Q: The target is nitrogen regulatory protein P-II from Blautia, possibly just one domain of it: MKEIIAIIRPSMVEDTKKALEAVGLPAFTGRKVVGRGKAAVNITQSNLTMVKSDMVPKRMFIIAVKDEDVDKVIHAVTLVNSTGMPGDGRIFVLPITDTYRISAGRKL

The starting binder is a nanobody: QVQLVESGGGLVQAGGSLRLSCAASGFTSNNYIVAWYRQAPGKEREWVAAIITGDGLTKYADSVKGRFTISRDNAKNTVYLQMNSLKPEDTAVYYCYVLAMGEYWGQGTQVTVSA

Backbone model:
């Protein structure tokens, strides 16, 4: 299994949910996060302080899938989020060593 | 203007085959998600199969794996659902769903499988 972490624009949450549903992989855990890009570091106020305005609201999707489904998730999320502009987001793919179902009380 | 035209439904005996078609027009991209959903009377709509048209990646519900095949004809901008070894429990209205720059639903086509 793999863990997919997708960090996307807050405005794209509903379209991303629809894309995952449409490819038959609807399960995810979501959370609000903030991110800082390299370009935002250079934007300062007249007092030359690095201000909190360079922290950008984002949404994180955490998706656990079988190895065979990784490309489907990546392509579905990319399809609806890609504009070709900065801020489209980023996807990380991580291996999962072990998984457990709490309701079953055993390793999966 | 985006349009979806579904066809290929009908009445068939158990063990038979049908091919559903979903013809899409008005899209500016050749990369979008097409899914088939079905809804039997008194039941919730259920997801059946999907294809990502740009790369041909497919996924199937467990209830239809090995019997149904989703495919695309690039020349016709049409997605097909080939349904083989049909069972009475496959009886439903089948809907084509497209996700691109927006979401689009077809009108539905009836599939009836007699025992």
């Amino acid at each position: 299994m793999k863990e997919i972490i997708a960090i996307i624009r807050p405005s794209m949450v509903e379209d991303t949910k629809k894309a995952l549903e449409a490819v038959g992989l609807p399960a995810f855990t979501g959370r609000k996060v903030v991110g800082r890009g390299k370009a935002a570091v250079n934007i300062t106020q007249s007092n030359l302080t690095m201000v909190k305005s360079d922290m950008v609201p984002k949404r994180m999707f955490i998706i656990a899938v079988k190895d065979e489904d990784v490309d489907k998730v990546i392509h579905a999320v990319t399809l609806v989020n890609s504009t070709g502009m900065p801020g489209d987001g980023r996807i990380f793919v991580l291996p999962i060593t072990d998984t457990y179902r709490i309701s079953a009380g055993r390793k999966l | 203007q985006v349009q979806l035209v579904e066809s290929g439904g009908g009445l068939v005996q158990a063990g038979g085959s049908l091919r559903l078609s979903c013809a899409a027009s008005g899209f500016t991209s050749n990369n979008y998600i097409v899914a088939w959903y079905r809804q039997a009377p008194g039941k919730e709509r259920e997801w059946v199969a999907a294809i990502i048209t740009g790369d041909g990646l497919t996924k199937y519900a467990d209830s239809v794996k090995g019997r149904f095949t989703i495919s695309r004809d690039n020349a016709k901008n049409t997605v097909y659902l080939q349904m083989n070894s049909l069972k009475p429990e496959d009886t439903a209205v089948y809907y084509c769903y497209v996700l691109a720059m927006g979401e689009y639903w077809g009108q539905g086509t009836q599939v009836t499988v007699s025992a």

How does it sit on the target?

A: The structures and binding changes described here are computational predictions, not observations. Numbering is sequential along each chain, with no antibody scheme.

The nanobody covers a mostly helical surface. Its Ile33, in CDR1, rests on the target's Ala19, Ala22, Val23 and Ala76. Framework Trp47 hydrogen-bonds to the backbone of target Ala22. From CDR2, Ala50 and Ile52 meet target Val23, Asp55 and Leu57 meet His75, and Lys59 forms a salt bridge with Asp69. From CDR3, Tyr97 touches target Ala22, Leu99 touches Lys18 and Ala19, and Glu103 pairs with Lys18.

Q: The first step is A50P. How does it look for binding?

A: Poor: predicted binding deteriorates sharply. Ala50 sits against the target's Val23, and the proline variant cannot be placed reliably. Proline restricts the backbone and removes its hydrogen-bond donor, which may distort the start of CDR2. The starting sequence remains the best design so far.

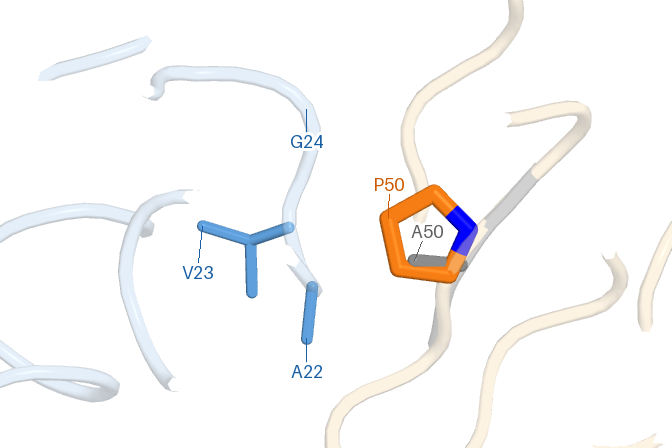
A50P, laid onto the earlier pose near target Ala22, Val23 and Gly24, with the old side chain gray, the new one orange and target residues blue. Only one of the repeated predictions is pictured each time, with dashes for its possible hydrogen bonds; the text goes by what most predictions agree on, which may be fewer bonds.

Q: Will Y97F let the binder engage the target more strongly?

A: No, less strongly, by prediction, so Tyr97 stays. It contacts the target's Ala22, while the phenylalanine variant has no dependable pose. Only a hydroxyl is removed, so its reach or polarity may matter, though no hydrogen bond to the target explains the loss.

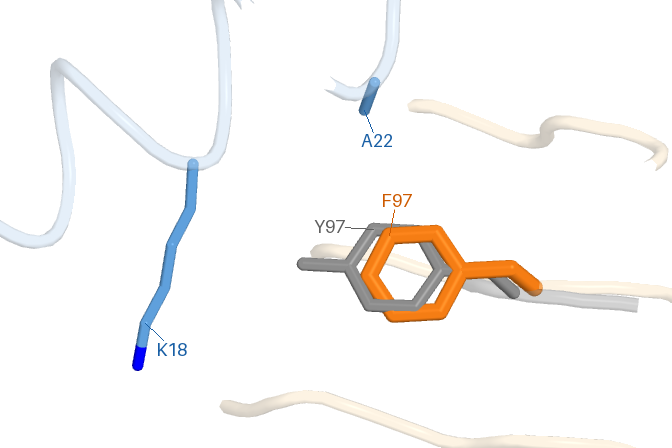
Y97F beside target Lys18 and Ala22.

Q: Would I33W leave the binder binding any differently from the best design so far?

A: Yes, it is predicted to bind far more weakly. Ile33 fits among the target's Ala19, Ala22, Val23 and Ala76, and with tryptophan the placement becomes uncertain. These small nonpolar side chains let the binder approach closely, probably leaving too little room for a double ring.

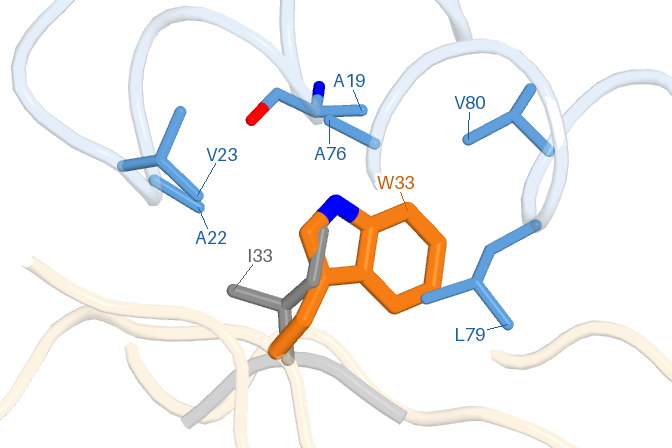
I33W among target Ala19, Ala22, Val23, Ala76, Leu79 and Val80.

Q: What is the impact of D55E on binding strength?

A: Predicted strength is about the same, and the substitution is not kept. The pose changes, however. Asp55 hydrogen-bonds to the target's His75, whereas Glu55 lies against Lys18, close to the like charge of Glu21. The similar outcome therefore does not show that the two acids can do the same job.

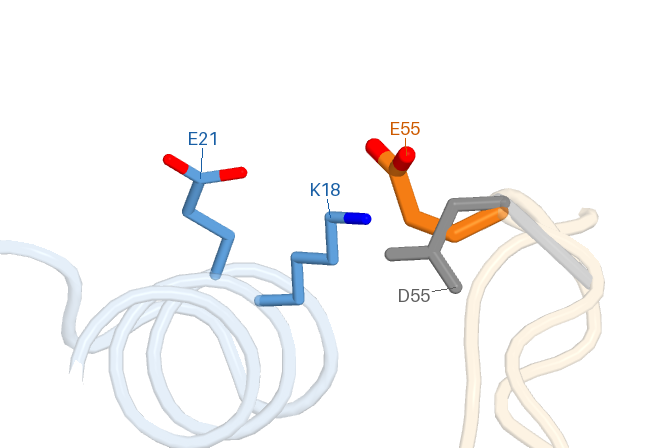
D55E near target Lys18 and Glu21, with the old binder laid onto the new pose.

Q: Is D55L enhancing, neutral or detrimental for affinity?

A: Detrimental, as modelled, and no clear binding arrangement emerges. Leucine is close to aspartate in size but cannot hydrogen-bond to the target's His75. Since glutamate is tolerated, albeit in another pose, this position may prefer a polar or acidic group.

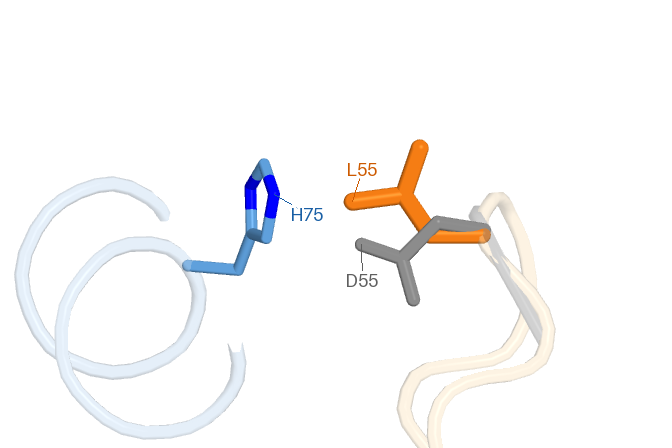
D55L beside target His75.

Q: Would the binder bind better or worse after I33K?

A: Much worse, the prediction says, with no trustworthy pose. Lysine brings a charge where Ile33 meets the target's alanines and Val23. Burying it there would probably cost its contact with water while offering no partner in return. The starting design still stands.

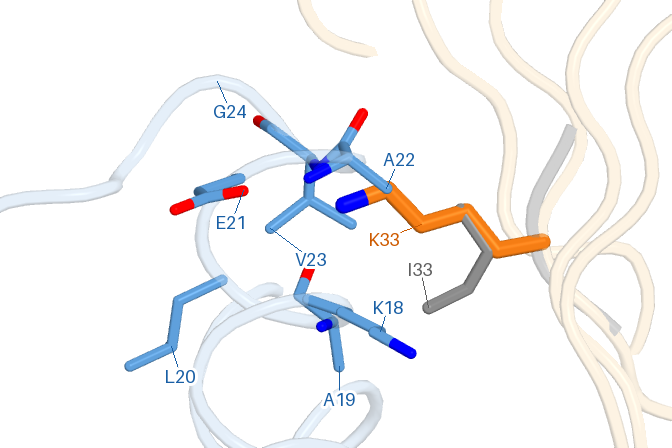
I33K, laid onto the earlier pose, beside target residues Lys18 through Gly24.

Q: How does L99Y/E103D look for binding?

A: Promising: computed binding improves, and this becomes the best design so far. Tyr99 keeps the leucine's contacts with target Lys18 and Ala19 and extends to Asp15, Leu79 and Val80, bridging both helices. Asp103 preserves the glutamate's salt bridge with Lys18. The ring's wider coverage is a plausible cause, but this step cannot separate the two substitutions.

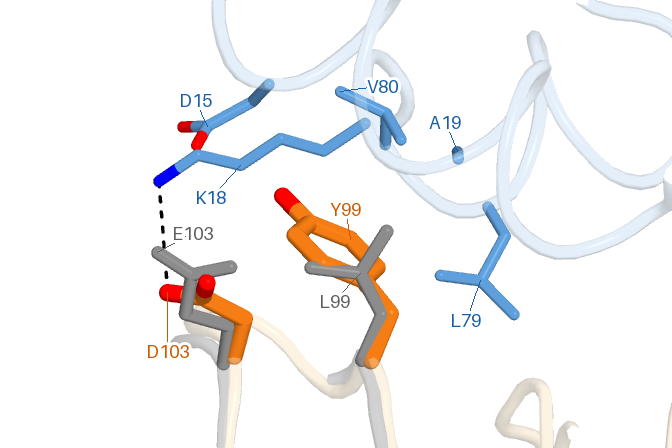
L99Y/E103D with target Asp15, Lys18, Ala19, Leu79 and Val80.

Q: Will L57N/T58Q make the binder engage more strongly?

A: No, far less strongly in the model, so both are dropped. Leu57 lies across the target's Asp71, Lys72 and His75, while Thr58 only grazes Lys72. The variant finds no convincing pose. Asparagine may be a poor replacement for leucine's nonpolar surface, but either substitution could be responsible.

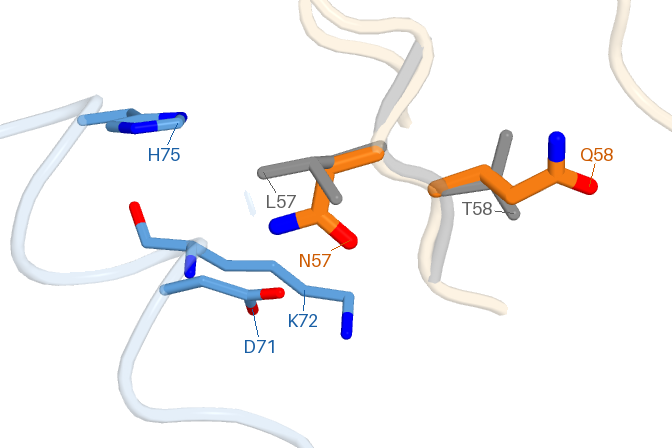
L57N/T58Q, laid onto the earlier pose, near target Asp71, Lys72 and His75.

Q: Would I52V bind any differently from the best design so far?

A: Yes, much more weakly, according to the prediction. In that design Ile52 presses against the target's Val23 and Lys72, whereas valine only brushes Val23 and His75. It is just one carbon smaller, which suggests that this spot needs to be filled precisely.

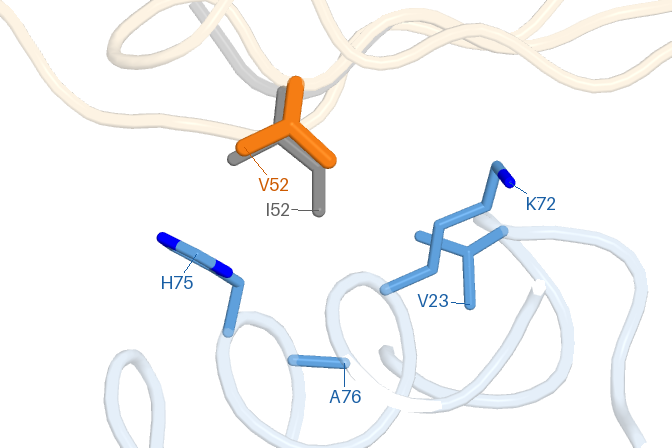
I52V with target Val23, Lys72, His75 and Ala76.

Q: What does T58E do to binding strength?

A: Computed strength decreases greatly. Threonine and glutamate alike make only marginal contact with the target's Lys72, and the new acid forms no salt bridge with it. The contacts do not explain so large a loss, and Thr58 stays.

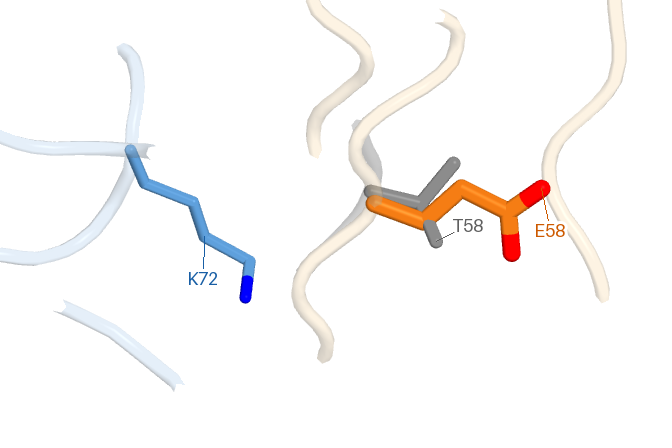
T58E near target Lys72.

Q: How would you classify Y97W for affinity?

A: Enhancing, by prediction, and it is carried forward. Trp97 keeps the tyrosine's contact with target Ala22 and adds Lys18. Like tyrosine, and unlike phenylalanine, it combines a longer reach with a polar group, which may be what suits this position.

Its surroundings adjust too. The binder's Trp47 settles against Ala22 as Ile33 loses that contact, and Ile52 reaches Ala76. The binder's Asp103 also ends up near the like charge of target Asp15.

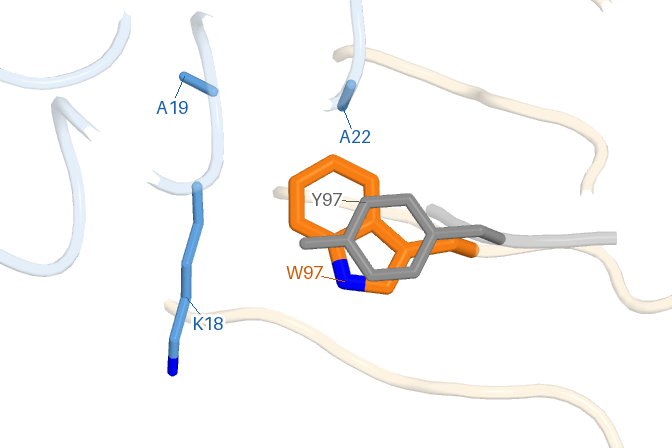
Y97W beside target Lys18, Ala19 and Ala22.

Q: Is binding better or worse after T58K?

A: Worse, as computed, so it is not kept. Lys58, like threonine, scarcely meets the target's Lys72. Charge repulsion cannot be the whole explanation, because glutamate also loses here. Threonine may instead help hold CDR2 in shape.

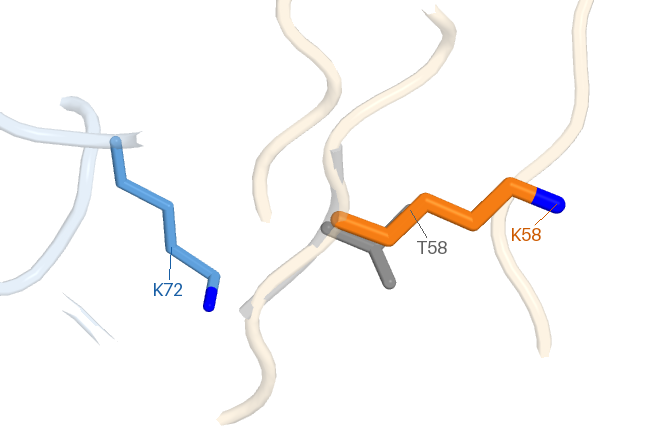
T58K near target Lys72.

Q: How does I33A/I52Y look?

A: Very poor: modelled binding drops steeply, and the pose is unresolved. In the best design so far, Ile33 contacts target Ala19, Ala76 and Leu79, and Ile52 contacts Val23, Lys72, His75 and Ala76. Alanine may leave a gap and tyrosine may crowd the helices, but their effects cannot be told apart.

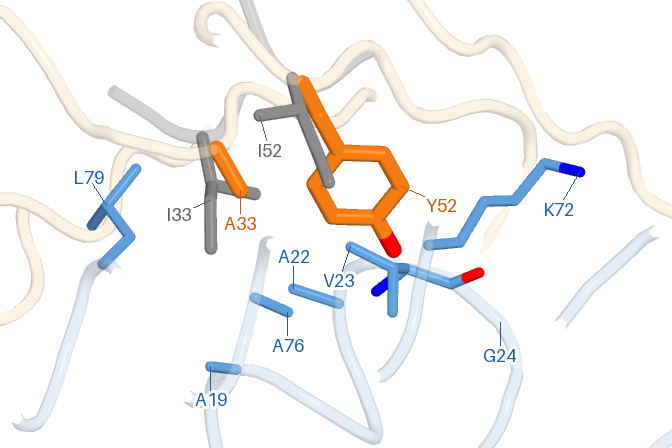
I33A/I52Y, laid onto the earlier pose, with target Ala19, Ala22, Val23, Gly24, Lys72, Ala76 and Leu79.

Q: Will Y99L let the binder engage more strongly?

A: No, it is expected to engage far less strongly. Tyr99 by now hydrogen-bonds to the target's Asp15 and lies against Leu79 and Val80. Leucine can neither make that bond nor reach as far, and the variant has no reliable placement. This single reversal shows that the tyrosine matters in its own right, at least alongside Trp97 and Asp103.

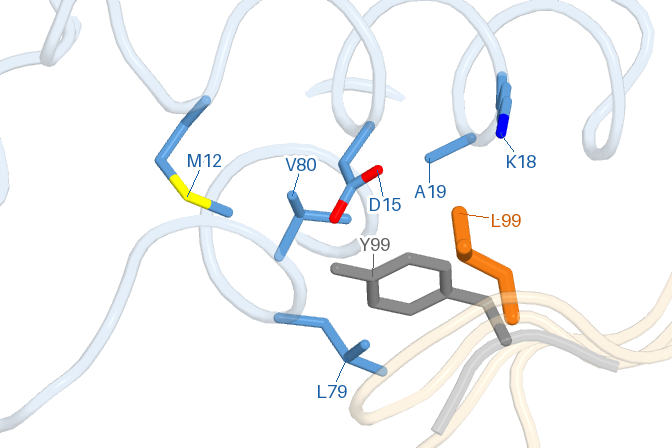
Y99L, laid onto the earlier pose, with target Met12, Asp15, Lys18, Ala19, Leu79 and Val80.

Q: Would L57I/Y99L bind any differently from the best design so far?

A: Yes, predicted binding is far weaker, with the pose in doubt. Isoleucine moves the branch point of the side chain facing target Asp71, Lys72 and His75, while Leu99 gives up the hydrogen bond to Asp15. Since Y99L alone causes a large loss, little can be concluded about Ile57.

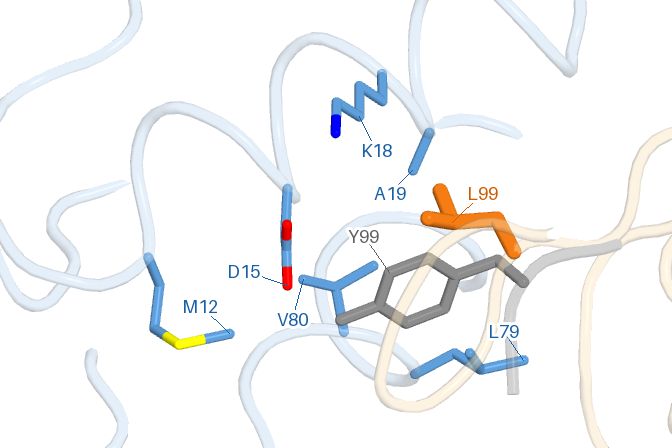
The Y99L substitution, laid onto the earlier pose, near target Met12, Asp15, Lys18, Ala19, Leu79 and Val80.

Q: What is the impact of I33F?

A: Binding strength falls heavily in the prediction. Ile33 nestles against target Ala19, Ala76 and Leu79, and the phenylalanine variant cannot be positioned with confidence. Taken with tryptophan and lysine, this suggests that the site needs a compact aliphatic shape, and that being hydrophobic is not enough.

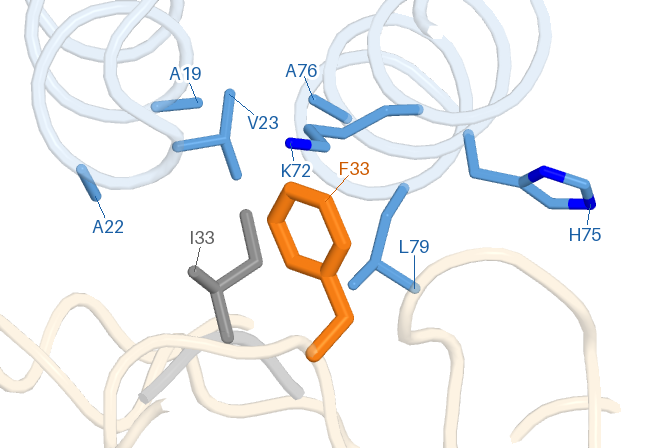
I33F among target Ala19, Ala22, Val23, Lys72, His75, Ala76 and Leu79.

Q: Is Y32R/Y99L enhancing, neutral or detrimental?

A: Strongly detrimental to predicted affinity, and no credible pose results. The binder's Tyr32, in CDR1, only skims target Leu79, whereas Tyr99 engages Asp15, Leu79 and Val80. Losing Tyr99 could account for the outcome, so the arginine's own effect is unknown.

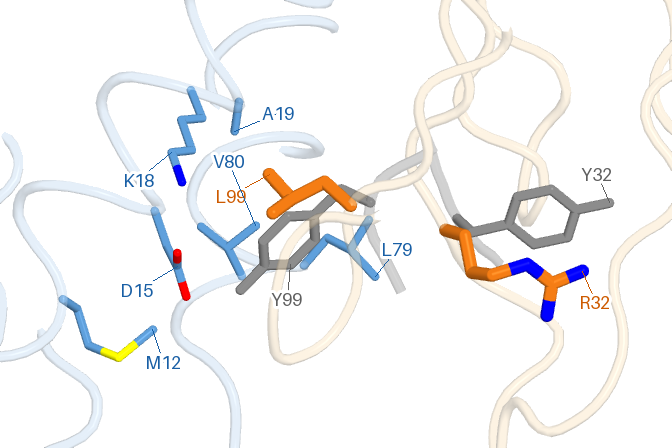
Y32R/Y99L with target Met12, Asp15, Lys18, Ala19, Leu79 and Val80.

Q: Would the binder bind better or worse after D103K?

A: Better, as modelled, making this the best design so far. Asp103 pairs with the target's Lys18 but sits near the negative Asp15. Lys103 forms a salt bridge with Asp15 instead, while still lying against Lys18. Either charge can find a partner here, but lysine probably benefits from turning the repulsion with Asp15 into attraction.

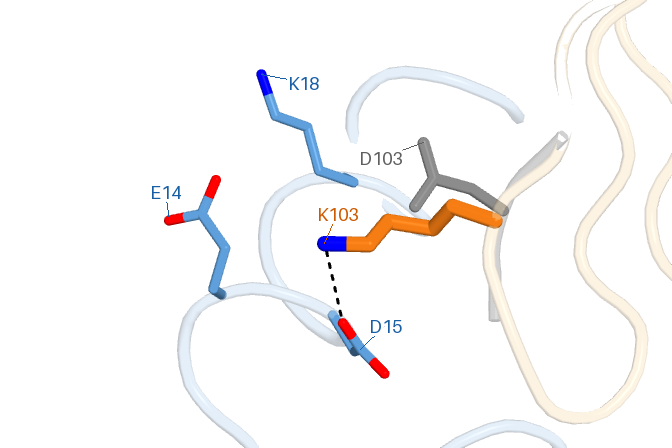
D103K near target Glu14, Asp15 and Lys18.

Q: How does Y32F/L57S look for binding?

A: Poor: predicted binding deteriorates greatly, and neither substitution is kept. Phe32 grazes the target's Leu79 just as tyrosine does. Ser57 retains Lys72 but loses the leucine's contacts with Asp71 and His75, and the binder's Ile52 slips off Ala76. That points toward serine being too small, although it is not tested alone.

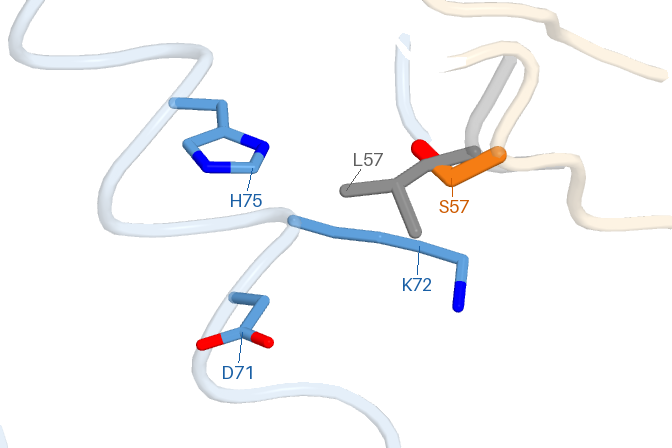
The L57S substitution beside target Asp71, Lys72 and His75.

Q: Which design is best overall?

A: The one carrying Y97W/L99Y/E103K relative to the start, with all three substitutions in CDR3. It is predicted to bind far better than the starting design, and its interface is modelled with confidence.

Its sequence is: QVQLVESGGGLVQAGGSLRLSCAASGFTSNNYIVAWYRQAPGKEREWVAAIITGDGLTKYADSVKGRFTISRDNAKNTVYLQMNSLKPEDTAVYYCWVYAMGKYWGQGTQVTVSA

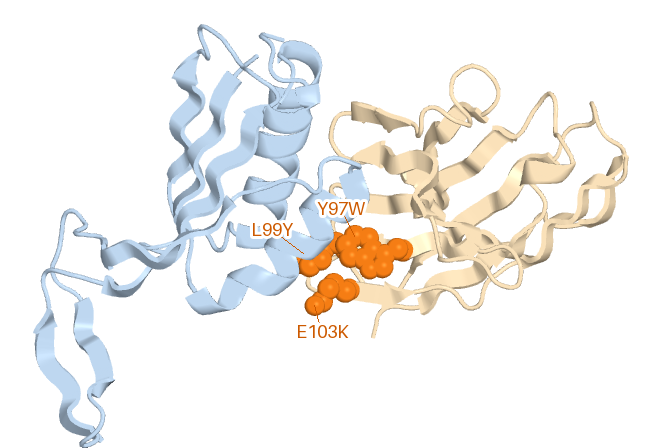
The final complex, with the target pale blue, the binder pale orange and the side chains that differ from the start as orange spheres.

Q: What does this target want from a binder?

A: The predictions favor a closely fitted aliphatic center, with the binder's Ile33 and Ile52 covering the target's patch around Ala19, Val23 and Ala76, and a small Ala50 beside them. Around that center, the favored designs keep Trp47 bonded to the backbone of target Ala22, Asp55 bonded to His75, Leu57 across Asp71, Lys72 and His75, and Lys59 paired with Asp69. Of these, Trp47 and Lys59 are never varied, and Leu57 changes only alongside other substitutions.

In CDR3, the predictions favor large aromatics and a matched charge: Trp97 against target Lys18 and Ala22, Tyr99 spanning from Asp15 to Leu79 and Val80, and Lys103 paired with Asp15.

They argue against rings or lysine at binder position 33, proline at 50, a shorter side chain at 52, leucine at 55 or 99, and phenylalanine at 97. They also disfavor either charge in place of Thr58, even though it hardly reaches the target.